Minibinder variants against a GreA/GreB N-terminal domain protein

A leucine on one of the target's helices, met by a row of nonpolar binder side chains, is the landmark of this site. The target is a transcription elongation factor GreA/GreB N-terminal domain-containing protein, possibly just one domain of it, and the binder is a helical miniprotein of 78 residues. Nothing here is measured: all structures and binding effects are computational predictions.

Target sequence: MRTREEMEAEIRGLQQLLAATDYKALKHADGALTDEEYEPTRVQRAEYRKQINDLQAAIETLETTEGQVVDNE

Starting binder sequence: SEEEERERLIREYEDLIERVREYEESQPRPSHLAETFLRWLRRVRGIMRRIKSVEVLRLIVEDAEAMFALIKEIDAAQ

The first variant swaps binder Met67, which lies on helix 3 against target Leu17, to Gln. It shows greatly improved predicted binding and becomes the best design so far. Gln67 still rests on Leu17 but also hydrogen bonds to that residue's backbone and to target Gln44 and Tyr48. Its amide probably satisfies polar groups that methionine cannot.

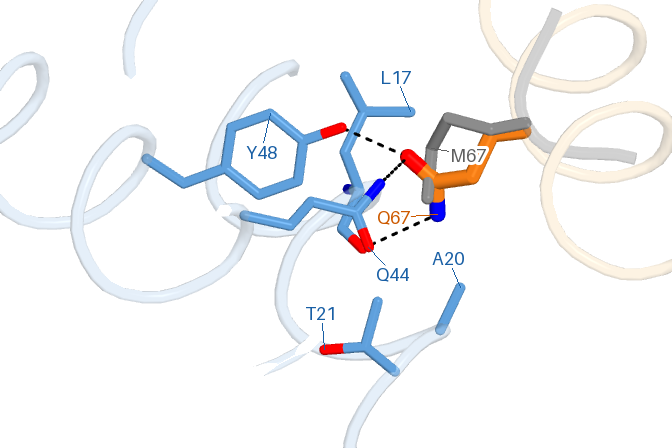
Met67 to Gln beside target Leu17, Gln44 and Tyr48, with the old side chain gray, the new one orange and target residues blue. Each close-up shows one of several predicted models, with close polar atoms joined by dashes; the discussion ignores those that don't recur across predictions.

The next variant combines Arg39 to Asn, Val44 to Ala and Gln67 to Leu. On helix 2, Arg39 forms a salt bridge with target Glu47, and Val44 touches target Pro40 and Val43; Gln67 makes the bonds just described. After these swaps, predicted affinity falls far below that of the best design so far. Asn39 and Ala44 make no lasting contact, and Leu67 only meets target Thr21. Lost polar bonds and lost packing could both contribute.

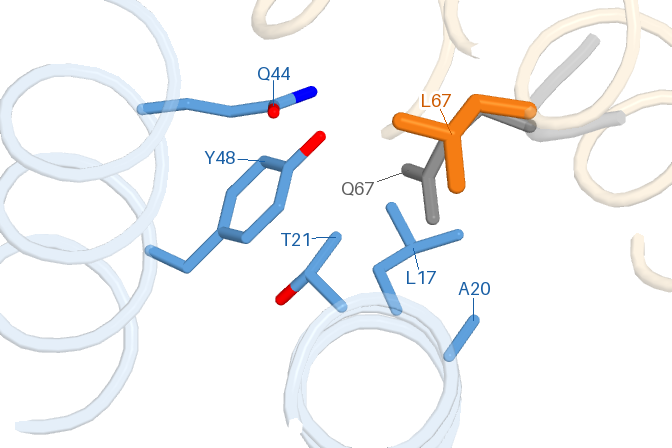
Gln67 to Leu among target Leu17, Thr21, Gln44 and Tyr48.

His32 to Glu changes a helix 2 residue lying against target Arg2 and Glu10. The swap appears detrimental to modelled binding. Glu32 gains a salt bridge with Arg2 but brings its negative charge close to Glu10, and that repulsion may outweigh the gain.

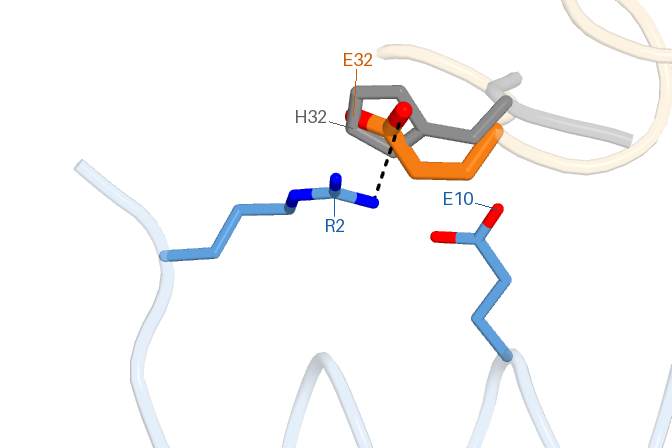
His32 to Glu beside target Arg2 and Glu10.

Leu59 to Gln alters a helix 3 residue that only grazes target Tyr23, Lys24 and Leu33. This variant shows improved predicted binding and is carried forward. Gln59 merely brushes target Lys24, so contacts do not explain the gain, though a polar side chain may suit this edge position.

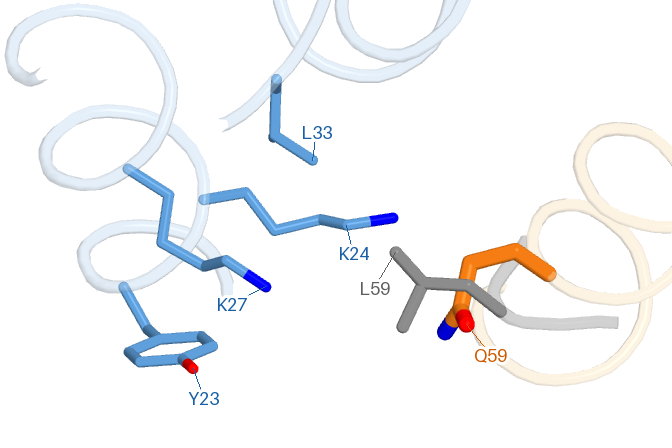
Leu59 to Gln near target Tyr23, Lys24 and Leu33.

His32 to Arg, Leu33 to Arg and Trp40 to Thr come together on helix 2. His32 touches target Arg2 and Glu10, binder Leu33 covers target Gly13, Leu14 and Leu17, and Trp40 spans target Pro40, Val43 and Gln44, hydrogen bonding to the Pro40 backbone. After the swaps, the binder shows a predicted loss in affinity. Arg33 pairs with Glu10, but Arg32 sits near the positive Arg2 and Thr40 reaches only Gln44. Reduced nonpolar packing is one plausible cause.

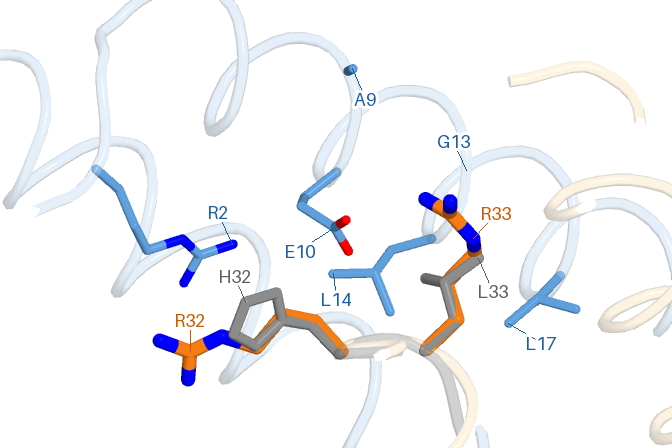
Leu33 to Arg and His32 to Arg near target Arg2, Glu10, Gly13 and Leu17.

Another variant joins Tyr13 to Asn and Glu24 to Lys, both on helix 1 and without lasting target contact, with Trp40 to Tyr over target Pro40, Val43 and Gln44. The set appears beneficial to predicted binding, and all three swaps are kept. Tyr40 holds Val43 and Gln44 but gives up Pro40, while binder Thr36 gains target Leu14 and binder Arg39 bonds to target Glu47 and Gln51. The smaller ring may let helix 2 settle differently, although the helix 1 swaps, still out of contact, could also matter.

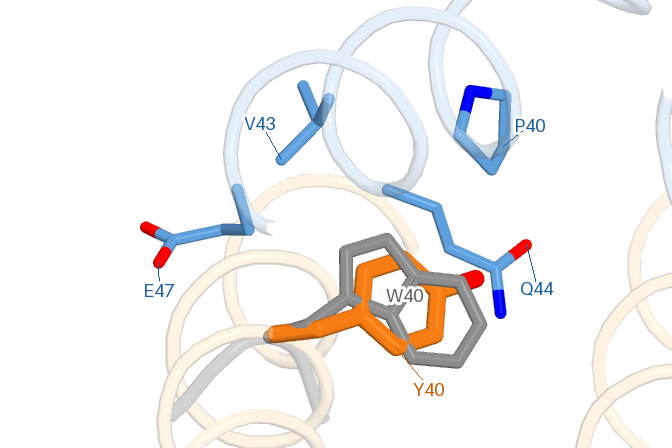
Trp40 to Tyr beside target Pro40, Val43, Gln44 and Glu47.

Arg43 to Gln replaces a helix 2 residue that leans on target Val43 and forms a salt bridge with target Glu47. The variant shows essentially unchanged predicted binding, and Arg43 stays. Gln43 keeps the Val43 contact and hydrogen bonds to Glu47, which seems an adequate substitute.

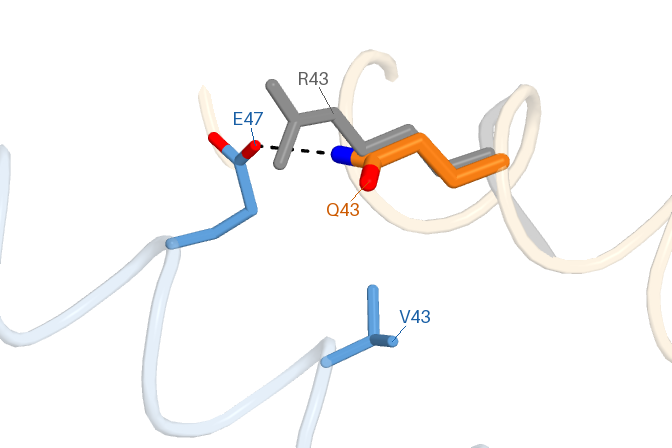
Arg43 to Gln beside target Val43 and Glu47.

Next come binder Lys24 to Glu, His32 to Arg and Thr36 to Leu. The lysine has no stable target partner, His32 meets target Arg2 and Glu10, and Thr36 sits against target Leu14 and Tyr48. After these swaps, the binder shows a large computed loss in affinity. Leu36 trades Leu14 for target Gln51, binder Arg39 loses its hydrogen bond to Gln51, and Arg32 lies near Arg2. Crowding by the leucine is plausible, but that swap is not tested alone.

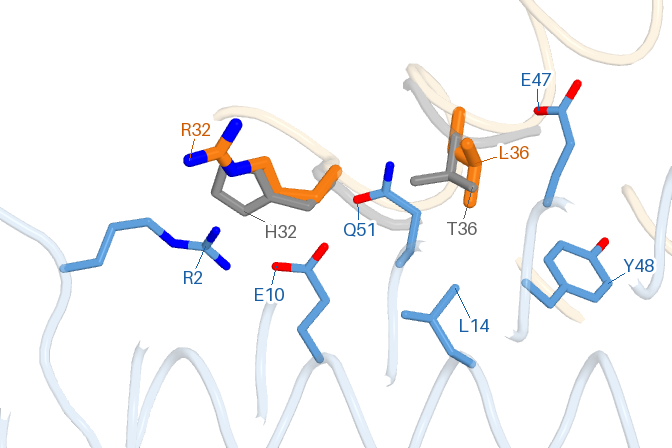
Thr36 to Leu and His32 to Arg with target Arg2, Glu10, Leu14, Tyr48 and Gln51.

Ile71 to Lys changes a helix 3 residue resting on target Leu17. It appears severely detrimental to predicted binding. The binder can no longer be placed reliably on the target, perhaps because a charged group is costly to bury against leucine.

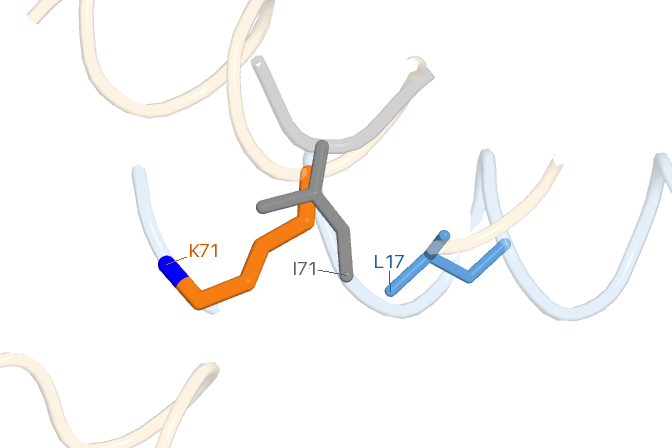
Ile71 to Lys beside target Leu17.

His32 to Arg, beside target Arg2 and Glu10, is then combined with Ile47 to Phe and Gln67 to Met. Ile47, on helix 2, touches target Glu39 and Val43, while Gln67 bonds to target Leu17, Gln44 and Tyr48. The variant shows reduced predicted binding. Met67 contacts Leu17 and Tyr48 without hydrogen bonds, Phe47 only skims target Pro40, and Arg32 keeps just Glu10. Given the first variant, losing the amide probably contributes.

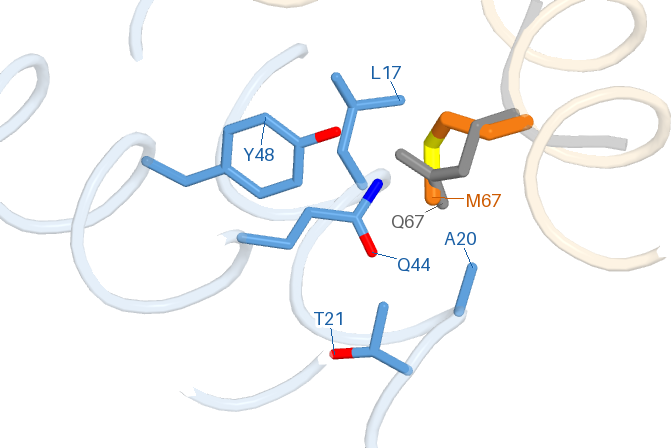
Gln67 to Met among target Leu17, Gln44 and Tyr48.

Arg43 to Pro, Val56 to Leu and Ile71 to Val form the next set. Arg43 engages target Val43 and Glu47; on helix 3, Val56 meets target Glu37 and Ile71 meets target Leu17. After the swaps, the binder is expected to lose affinity. Leu56 and Val71 keep their partners, but Pro43 has no salt bridge and hardly reaches Val43. Proline may also distort helix 2, though the effects cannot be separated.

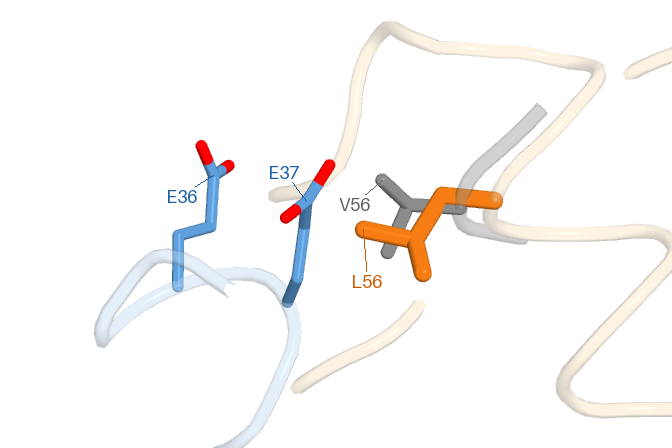
Val56 to Leu beside target Glu36 and Glu37.

Arg39 to Val, Gln67 to Phe and Ile74 to Tyr are made together. Arg39 bonds to target Glu47 and Gln51, Gln67 holds its polar network, and Ile74 on helix 3 covers target Gly13, Gln16 and Leu17. The combination appears highly detrimental to modelled binding. No dependable bound arrangement emerges, so lost polar bonds and added bulk are only possible explanations.

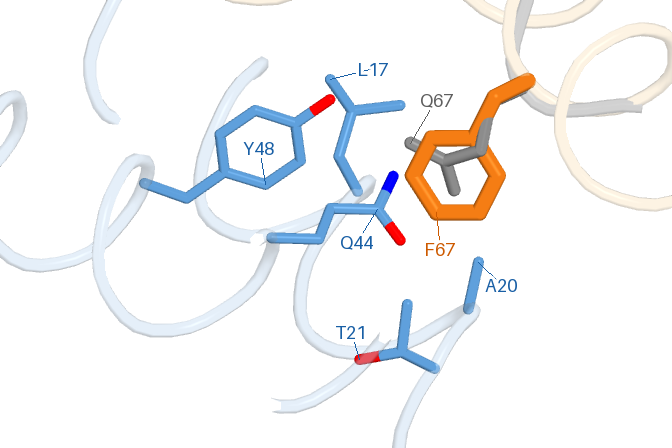
Gln67 to Phe among target Leu17, Gln44 and Tyr48.

Arg29 to Met changes a binder loop residue with no persistent target contact. The variant shows about the same predicted binding and is not kept. Met29 likewise finds no partner, which probably explains the indifference.

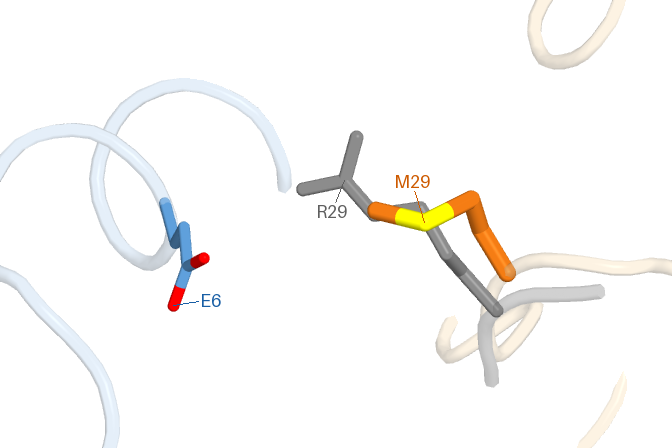
Arg29 to Met with target Glu6.

Ile71 to Leu revisits a position packed against target Leu17. After the swap, predicted affinity is on a par with the best design so far, which retains Ile71. Leu71 touches Leu17 only lightly, and binder Gln78 gains a hydrogen bond to the backbone of target Ala9. Compared with lysine, this suggests that nonpolar character matters more than exact shape.

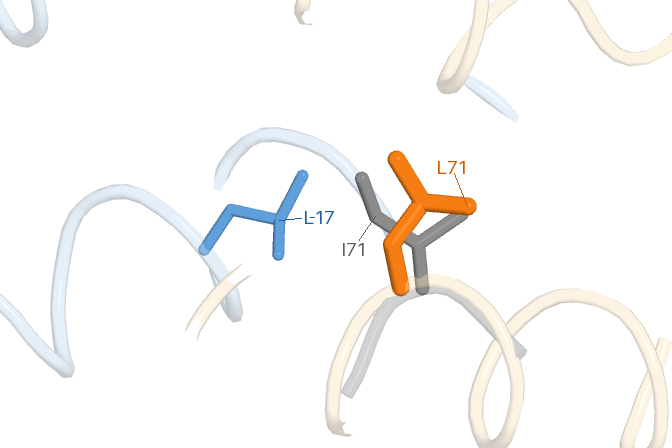
Ile71 to Leu beside target Leu17.

Arg21 to Ile, on helix 1 and out of target contact, accompanies Tyr40 to Trp and Val44 to Leu. Tyr40 lies on target Val43 and Gln44, and Val44 on target Pro40. The set appears inconsequential for predicted binding and is not adopted. Ile21 stays out of contact, Leu44 keeps Pro40, and Trp40 regains its bond to the Pro40 backbone. However, binder Thr36 loses target Leu14 and binder Arg39 loses its salt bridge, so the changes may cancel.

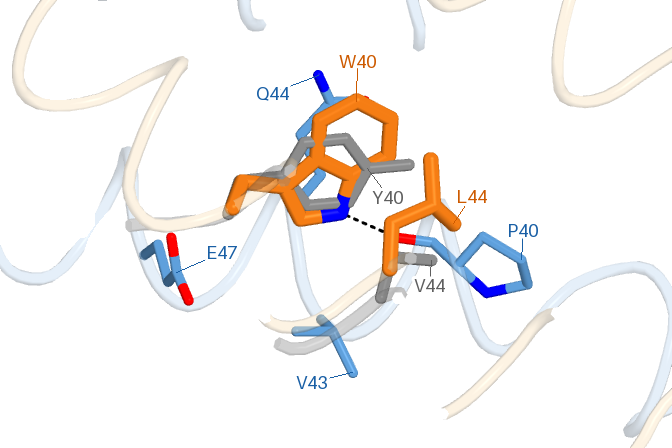
Tyr40 to Trp and Val44 to Leu beside target Pro40, Val43, Gln44 and Glu47.

His32 to Arg is now made alone, where the histidine meets target Arg2 and Glu10. The variant shows roughly unchanged predicted binding, and His32 stays. Arg32 touches both residues, and Glu10 may offset its repulsion from Arg2. The earlier losses involving Arg32 therefore probably depend on the accompanying swaps.

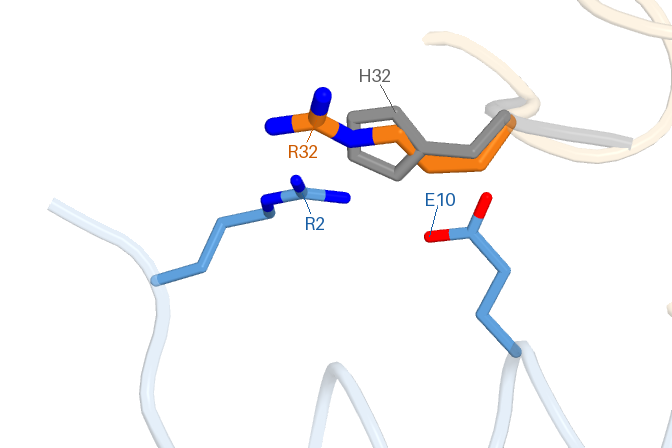
His32 to Arg beside target Arg2 and Glu10.

Ile60 to Val shortens a helix 3 side chain resting on target Pro40. After the swap, computed affinity is about level with the best design so far, and Ile60 remains. Val60 still reaches Pro40, so the extra carbon seems dispensable.

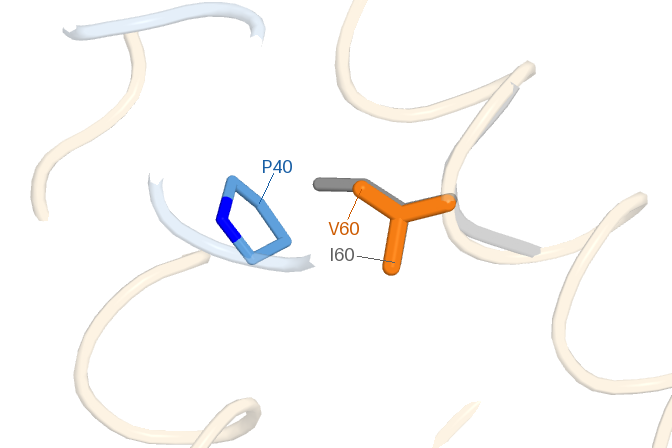
Ile60 to Val beside target Pro40.

The best design overall carries Tyr13 to Asn, Glu24 to Lys, Trp40 to Tyr, Leu59 to Gln and Met67 to Gln. It is predicted to bind far better than the start, with a confidently modelled interface.

Final binder sequence: SEEEERERLIRENEDLIERVREYKESQPRPSHLAETFLRYLRRVRGIMRRIKSVEVLRQIVEDAEAQFALIKEIDAAQ

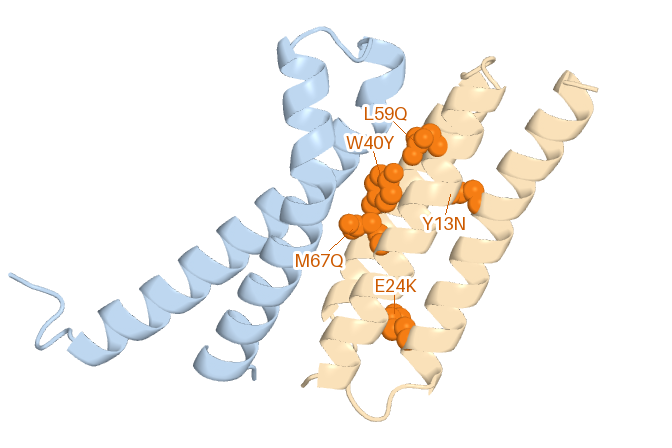
The final complex, with the target pale blue, the binder pale orange and side chains that differ from the start as orange spheres.

Against this target, the predictions favor glutamine at binder position 67, bonding to the backbone of target Leu17 and to target Gln44 and Tyr48, while nonpolar side chains at 70, 71 and 74 cover Leu17. Glutamine also outperforms leucine at peripheral position 59. On helix 2, the favored arrangement has Leu33 and a small Thr36 against target Leu14, an aromatic ring at 40 over target Val43 and Gln44, and Arg39 reaching target Glu47 and Gln51, though this evidence comes from combined swaps. Position 43 accepts Arg or Gln, 32 accepts His or Arg, 60 accepts Ile or Val, and 71 accepts Ile or Leu.

The predictions disfavor lysine at 71, glutamate at 32 and every variant with a nonpolar residue at 67. Leucine at 36, threonine at 40 and proline at 43 also merit caution, although each appears only alongside other swaps.